Target: nonstructural protein from Microviridae sp. (possibly one domain of it): MQKVICSVRDITANVYSNPFTSQNVQTAMRDFAHACRDEASQLFKNPEDFQLFQLGTFDDDLGVIVGSEPKLVANATQFSLSKGE

Starting antibody Fv, with the heavy chain (HC) and light chain (LC) each numbered sequentially: VH: DVQLQESGPSLVKPSQTLSLTCSVTGDSDEDDFWSWIRKFPGNRLEYMGYVEYDEETYYNPSLKSRISITRDTSKNQYYLDLNSVTTEDTATYYCANFQLEYWGQGTLVTVSA VL: DIVLTQSPATLSVTPGNSVSLSCRASQSIYTSLHWYQQKSHESPRLLIKYDSDRASGIPSRFRGRGRGTRFRLSINSVETEDFGMYFCQQSNVRPATFGGGTKLEIK

All structures and outcomes here reflect how a predictive model saw the interface, and none was measured at the bench.

## Variant 1

HC p.Phe33Tyr + HC p.Asp54Ser was inferior to the starting design by the score. HC Phe33 had rested against target Arg30, Ala33 and Phe79, while HC Asp54 hydrogen-bonded to target His34 and formed a salt bridge with Arg37. The variant could not be placed reliably, so neither the added hydroxyl at 33 nor the lost charge could be singled out.

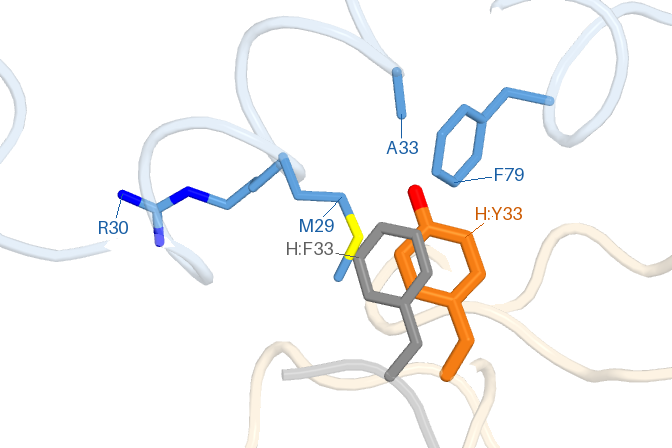
HC p.Phe33Tyr beside target Met29, Arg30, Ala33 and Phe79, with the old side chain gray, the new one orange and the target's residues blue. Throughout, dashed lines are the polar contacts of just the one model drawn; the discussion ignores those that don't recur across predictions.

## Variant 2

HC p.Asp29Asn + HC p.Tyr50Phe + LC p.Tyr50Leu + LC p.Ser91Lys was expected to reduce affinity. The HC and LC tyrosines had hydrogen-bonded to the target backbone at Gln78 and Val73, respectively, which neither replacement side chain could do. HC Asp29 had bonded to target Asn24, and LC Ser91 had made little contact. The new pose was uncertain.

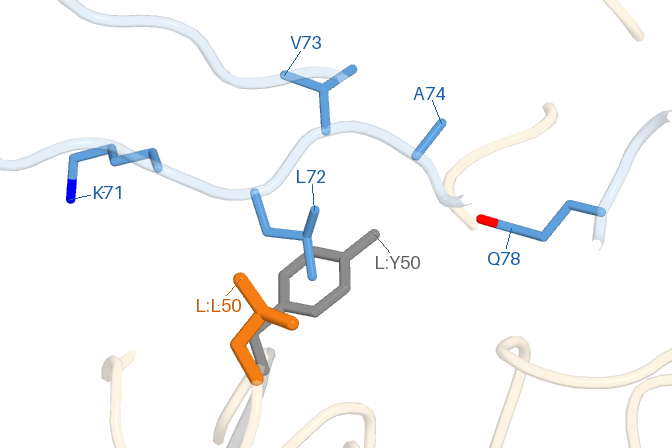
LC p.Tyr50Leu, laid onto the earlier design's pose, near target Lys71, Leu72, Val73, Ala74 and Gln78.

## Variant 3

By the score, HC p.Phe33His + LC p.Asn92Thr was far inferior to the start, and it yielded no dependable pose. LC Asn92 had bonded to target Thr77 through its backbone, which threonine could in principle also do. A smaller, polar ring at HC 33 may have suited target Ala33 and Phe79 poorly, although that mutation was not tested alone.

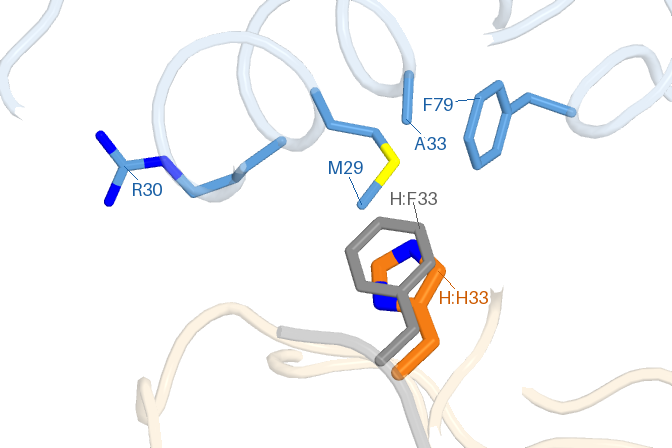
HC p.Phe33His with target Met29, Arg30, Ala33 and Phe79.

## Variant 4

HC p.Asp32Arg + HC p.Phe98Asn + LC p.Ser91Leu + LC p.Arg94Trp was expected to reduce affinity sharply. HC Phe98 had covered target Met29, Gln78 and Phe79, LC Arg94 had also met the latter two, and HC Asp32 had touched target Gln26. Losing the HC ring plausibly exposed a hydrophobic patch, but with four mutations and no trustworthy pose, the cause remained open.

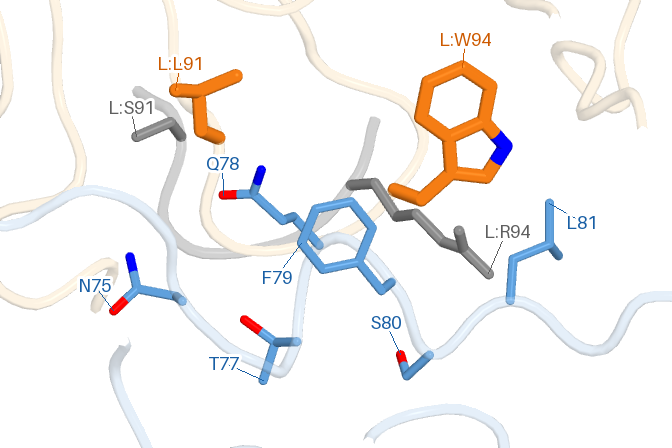
LC p.Arg94Trp and LC p.Ser91Leu near target Asn75 and Thr77 to Leu81.

## Variant 5

The pair HC p.Gln99Phe + LC p.Tyr50Val proved inferior by the score. Both original residues had hydrogen-bonded to the backbone of target Val73, and the tyrosine had also lain along Leu72 and Val73. Nonpolar replacements may have left that strand without polar partners, though the modelled complex was too uncertain to tell.

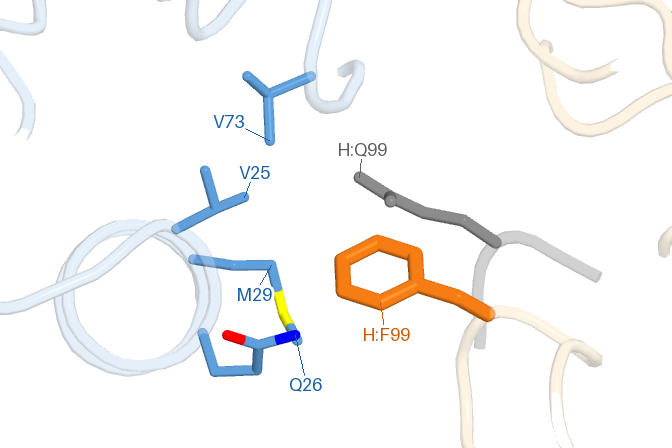
HC p.Gln99Phe near target Val25, Gln26, Met29 and Val73.

## Variant 6

HC p.Phe33Pro + HC p.Glu52Asp + LC p.Asn92Leu + LC p.Arg94Leu was expected to reduce affinity. The mutations removed the HC Phe33 ring, shortened the acid paired with target Arg37, and replaced LC residues that had bonded to target Thr77 and Phe79. No reliable pose emerged, as with both earlier variants that altered HC Phe33.

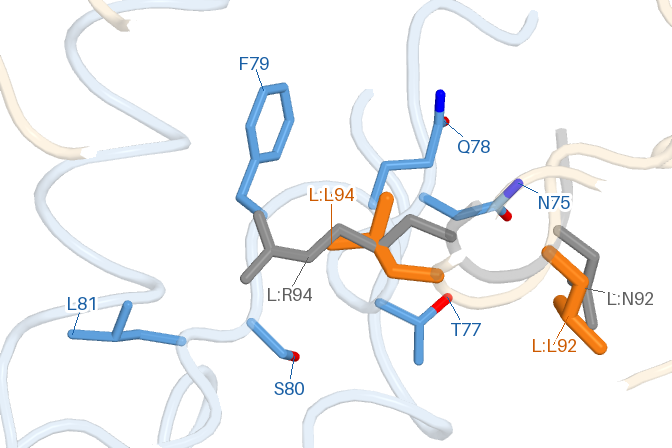
LC p.Arg94Leu and LC p.Asn92Leu beside target Asn75 and Thr77 to Leu81.

## Variant 7

HC p.Tyr53Phe + HC p.Asp54Gln was about level with the start by the score and was not retained. HC Phe53 still leaned on target Arg30 but lost the tyrosine's hydrogen bond to His34. HC Gln54 made no steady contact, giving up the links to target His34 and Arg37. These polar contacts therefore seemed dispensable.

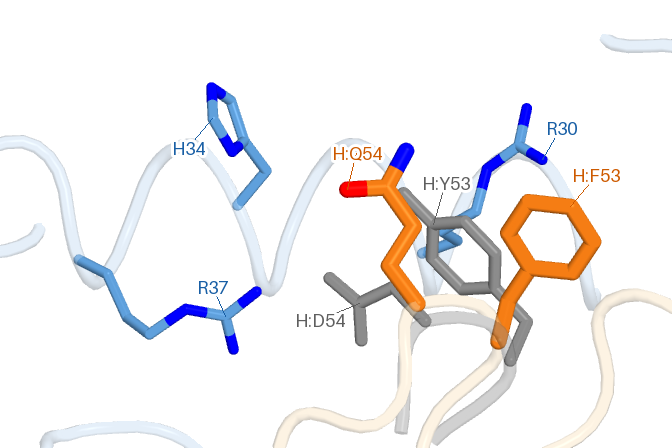
HC p.Tyr53Phe and HC p.Asp54Gln facing target Arg30, His34 and Arg37.

## Variant 8

LC p.Tyr30Arg + LC p.Arg94Gly was expected to enhance affinity greatly, and it became the best design so far. LC Tyr30 had lacked a steady partner, whereas the long, flexible arginine hydrogen-bonded to target Asn75 and the Glu48 backbone. LC Gly94 gave up the arginine's contacts with target Gln78 and Phe79, but its backbone bonded to Thr77 and Ser80, perhaps because glycine allowed a closer approach.

Elsewhere, HC Glu56 gained a salt bridge with target Lys83, and HC Tyr50 bonded to target Arg37 as HC Asp54 lost its bridge there. The credit could not be divided between the two mutations.

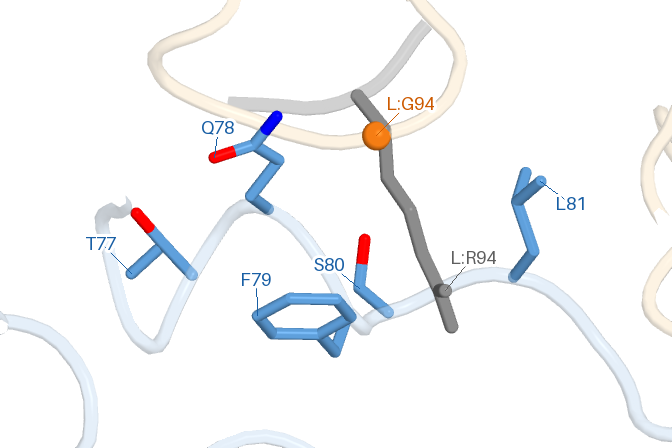
LC p.Arg94Gly against target Thr77 to Leu81.

## Variant 9

HC p.Asp31Phe + HC p.Tyr50Asn + HC p.Tyr58Phe + HC p.Phe98Glu was far inferior to variant 8 by the score. HC Asp31 had formed a salt bridge with target Arg30 and a hydrogen bond with Thr27, and both tyrosines had bonded to target Arg37. The variant also put a charge where HC Phe98 had met target Met29 and Phe79. Any of these could have been costly, and the pose was unresolved.

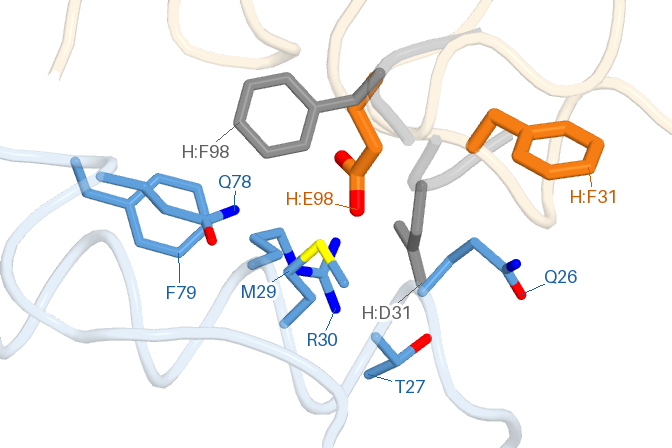
HC p.Asp31Phe and HC p.Phe98Glu with target Gln26, Thr27, Met29, Arg30, Gln78 and Phe79.

## Variant 10

Relative to variant 8, HC p.Tyr58Asp + LC p.Val93Phe was expected to reduce affinity. HC Tyr58 had spanned target Arg37, Leu81 and Lys83. The shorter aspartate hydrogen-bonded to target Leu81 and Ser82 but reached neither basic residue, and the bridge from HC Glu56 to target Lys83 disappeared. LC Phe93, like the valine, only grazed the target. The new bonds apparently did not offset the losses.

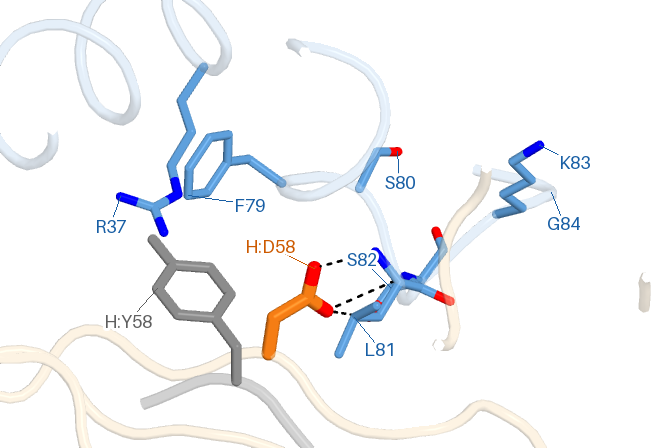
HC p.Tyr58Asp near target Arg37 and Phe79 to Gly84.

## Variant 11

HC p.Asp29Asn + HC p.Glu52Asp left predicted affinity essentially unchanged, so variant 8 remained the best design so far. HC Asn29 kept the hydrogen bond to target Asn24 and added one to Gln26, suggesting that this site needed no charge. HC Asp52, one carbon shorter than glutamate, lost the salt bridge to target Arg37. The two effects may have been small or may have cancelled.

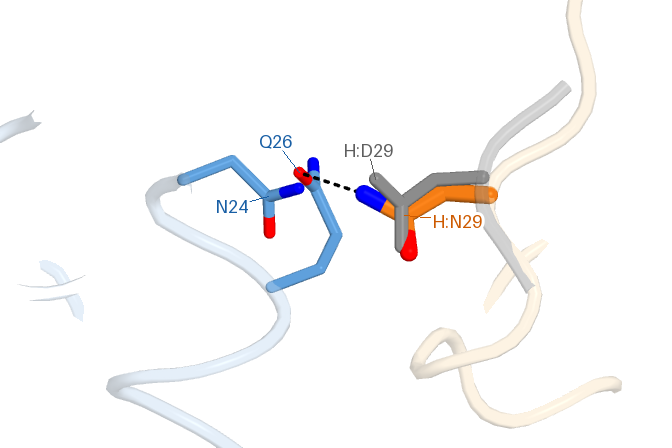
HC p.Asp29Asn beside target Asn24 and Gln26.

## Variant 12

The score rated HC p.Glu52Asp + HC p.Glu56Ile inferior to variant 8. This time HC Asp52 held the salt bridge to target Arg37. HC Ile56 lay against that arginine but could not replace the glutamate's bridge to target Lys83. That exchange may have been unfavorable in this background, though it was not isolated.

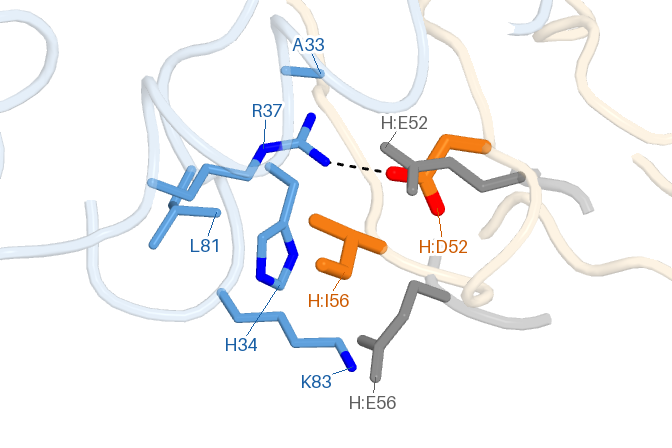
HC p.Glu56Ile and HC p.Glu52Asp with target Ala33, His34, Arg37, Leu81 and Lys83.

## Variant 13

A reduction in affinity was expected for HC p.Asp29Asn + HC p.Tyr53Phe + LC p.Asn92Gly + LC p.Val93Leu. LC Gly92 preserved the backbone bond to target Thr77, and LC Leu93 fitted more closely against that residue. However, HC Asn29 bonded to target Gln26 rather than Asn24, HC Phe53 lost contact with target His34, and HC Asp31 stopped packing against target Gln26, Thr27 and Arg30. A looser HC hold on this helix possibly outweighed the LC gain.

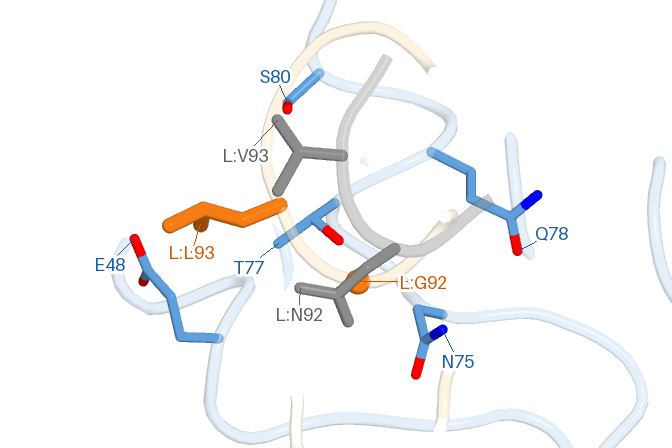
LC p.Asn92Gly and LC p.Val93Leu near target Glu48, Asn75, Thr77, Gln78 and Ser80.

## Variant 14

HC p.Ser28Pro + HC p.Glu56Ile + LC p.Ser91Arg + LC p.Gly94Leu was superior to variant 8 by the score and replaced it as the best design so far. LC Leu94 traded the glycine's backbone bonds for packing against target Gln78 and Phe79. LC Arg91 also lay against target Gln78, where the serine had made a backbone bond to Asn75, and LC Tyr50 gained a hydrogen bond to target Gln78.

HC Ile56 exchanged the salt bridge for packing on target Arg37 and Lys83, while HC Pro28, like the serine, made no steady contact. Fuller coverage of target Gln78 and Phe79 was a plausible source of the gain. HC Ile56 and LC Leu94 had each appeared in inferior variants, so the accompanying residues evidently mattered.

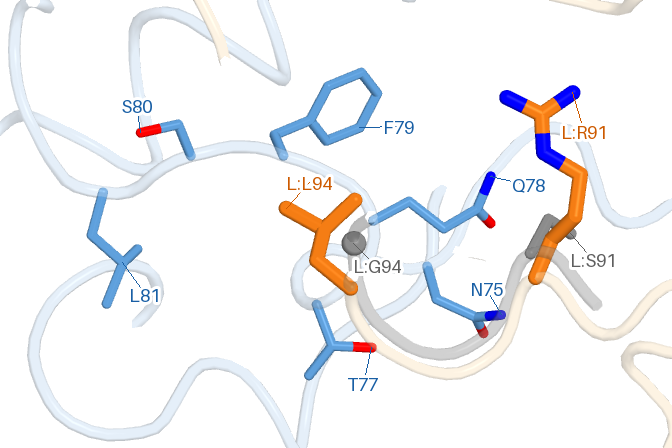
LC p.Gly94Leu and LC p.Ser91Arg against target Asn75 and Thr77 to Leu81.

## Variant 15

HC p.Ile56Asn + LC p.Ser32Tyr was expected to enhance affinity over variant 14, and both mutations were kept. HC Asn56 retained the packing on target Arg37 and Lys83, and its amide added a hydrogen bond to the Gly84 backbone. LC Ser32 had bonded to target Asn75, whereas the tyrosine rested on that residue and reached Gln51 with a hydrogen bond.

HC Asp54 regained its bridge to target Arg37, although LC Tyr50 lost its bond to the target Val73 backbone and LC Arg91 its packing on target Gln78. Each new side chain combined packing with hydrogen bonding, which may explain the result.

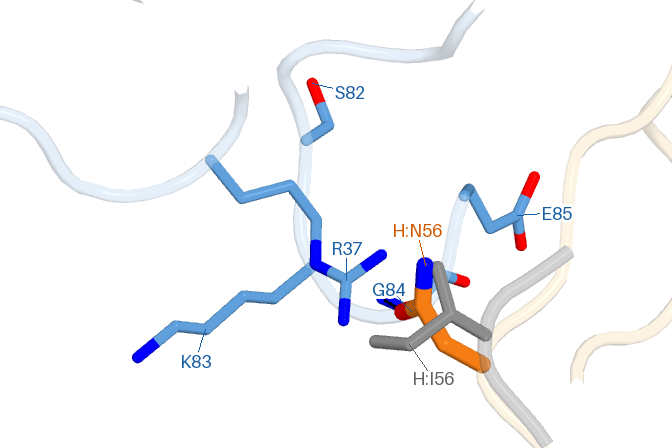
HC p.Ile56Asn with target Arg37 and Ser82 to Glu85.

## Final design

Variant 15 was the best overall, far superior to the start by the score, with a confidently predicted interface. It carried HC p.Ser28Pro + HC p.Glu56Asn + LC p.Tyr30Arg + LC p.Ser32Tyr + LC p.Ser91Arg + LC p.Arg94Leu.

Final sequence: VH: DVQLQESGPSLVKPSQTLSLTCSVTGDPDEDDFWSWIRKFPGNRLEYMGYVEYDENTYYNPSLKSRISITRDTSKNQYYLDLNSVTTEDTATYYCANFQLEYWGQGTLVTVSA VL: DIVLTQSPATLSVTPGNSVSLSCRASQSIRTYLHWYQQKSHESPRLLIKYDSDRASGIPSRFRGRGRGTRFRLSINSVETEDFGMYFCQQRNVLPATFGGGTKLEIK

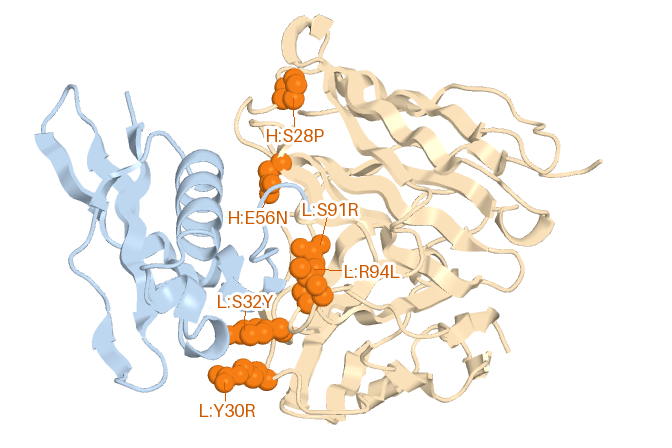
The whole final complex, with the target pale blue, the binder pale orange and the side chains that differ from the start as orange spheres.

## What the predictions favored

No mutation was tested alone, so these preferences were inferred from combinations.

At the center, the predictions favored hydrophobic side chains around target Met29, Ala33, Gln78 and Phe79, supplied by HC Phe33, HC Phe98 and LC Leu94. Target Arg30 and Arg37 were matched by acids at HC 31, 52 and 54, although the latter two bridges could each be lost with little change.

Around that center, the target suited side chains able to hydrogen-bond. HC Gln99 and LC Tyr50 engaged target Val73, Asn75 and Gln78, LC Arg30 and Tyr32 reached target Glu48 and Gln51, and HC Asn56 met target Gly84. LC 91 and 92 bonded to target Asn75 and Thr77 through their backbones.

The predictions argued against replacing HC Phe33, putting polar residues at HC 98, or removing the hydrogen-bonding groups of HC Asp31, HC Gln99, HC Tyr58 or either Tyr50. Every variant containing such a change was inferior by the score.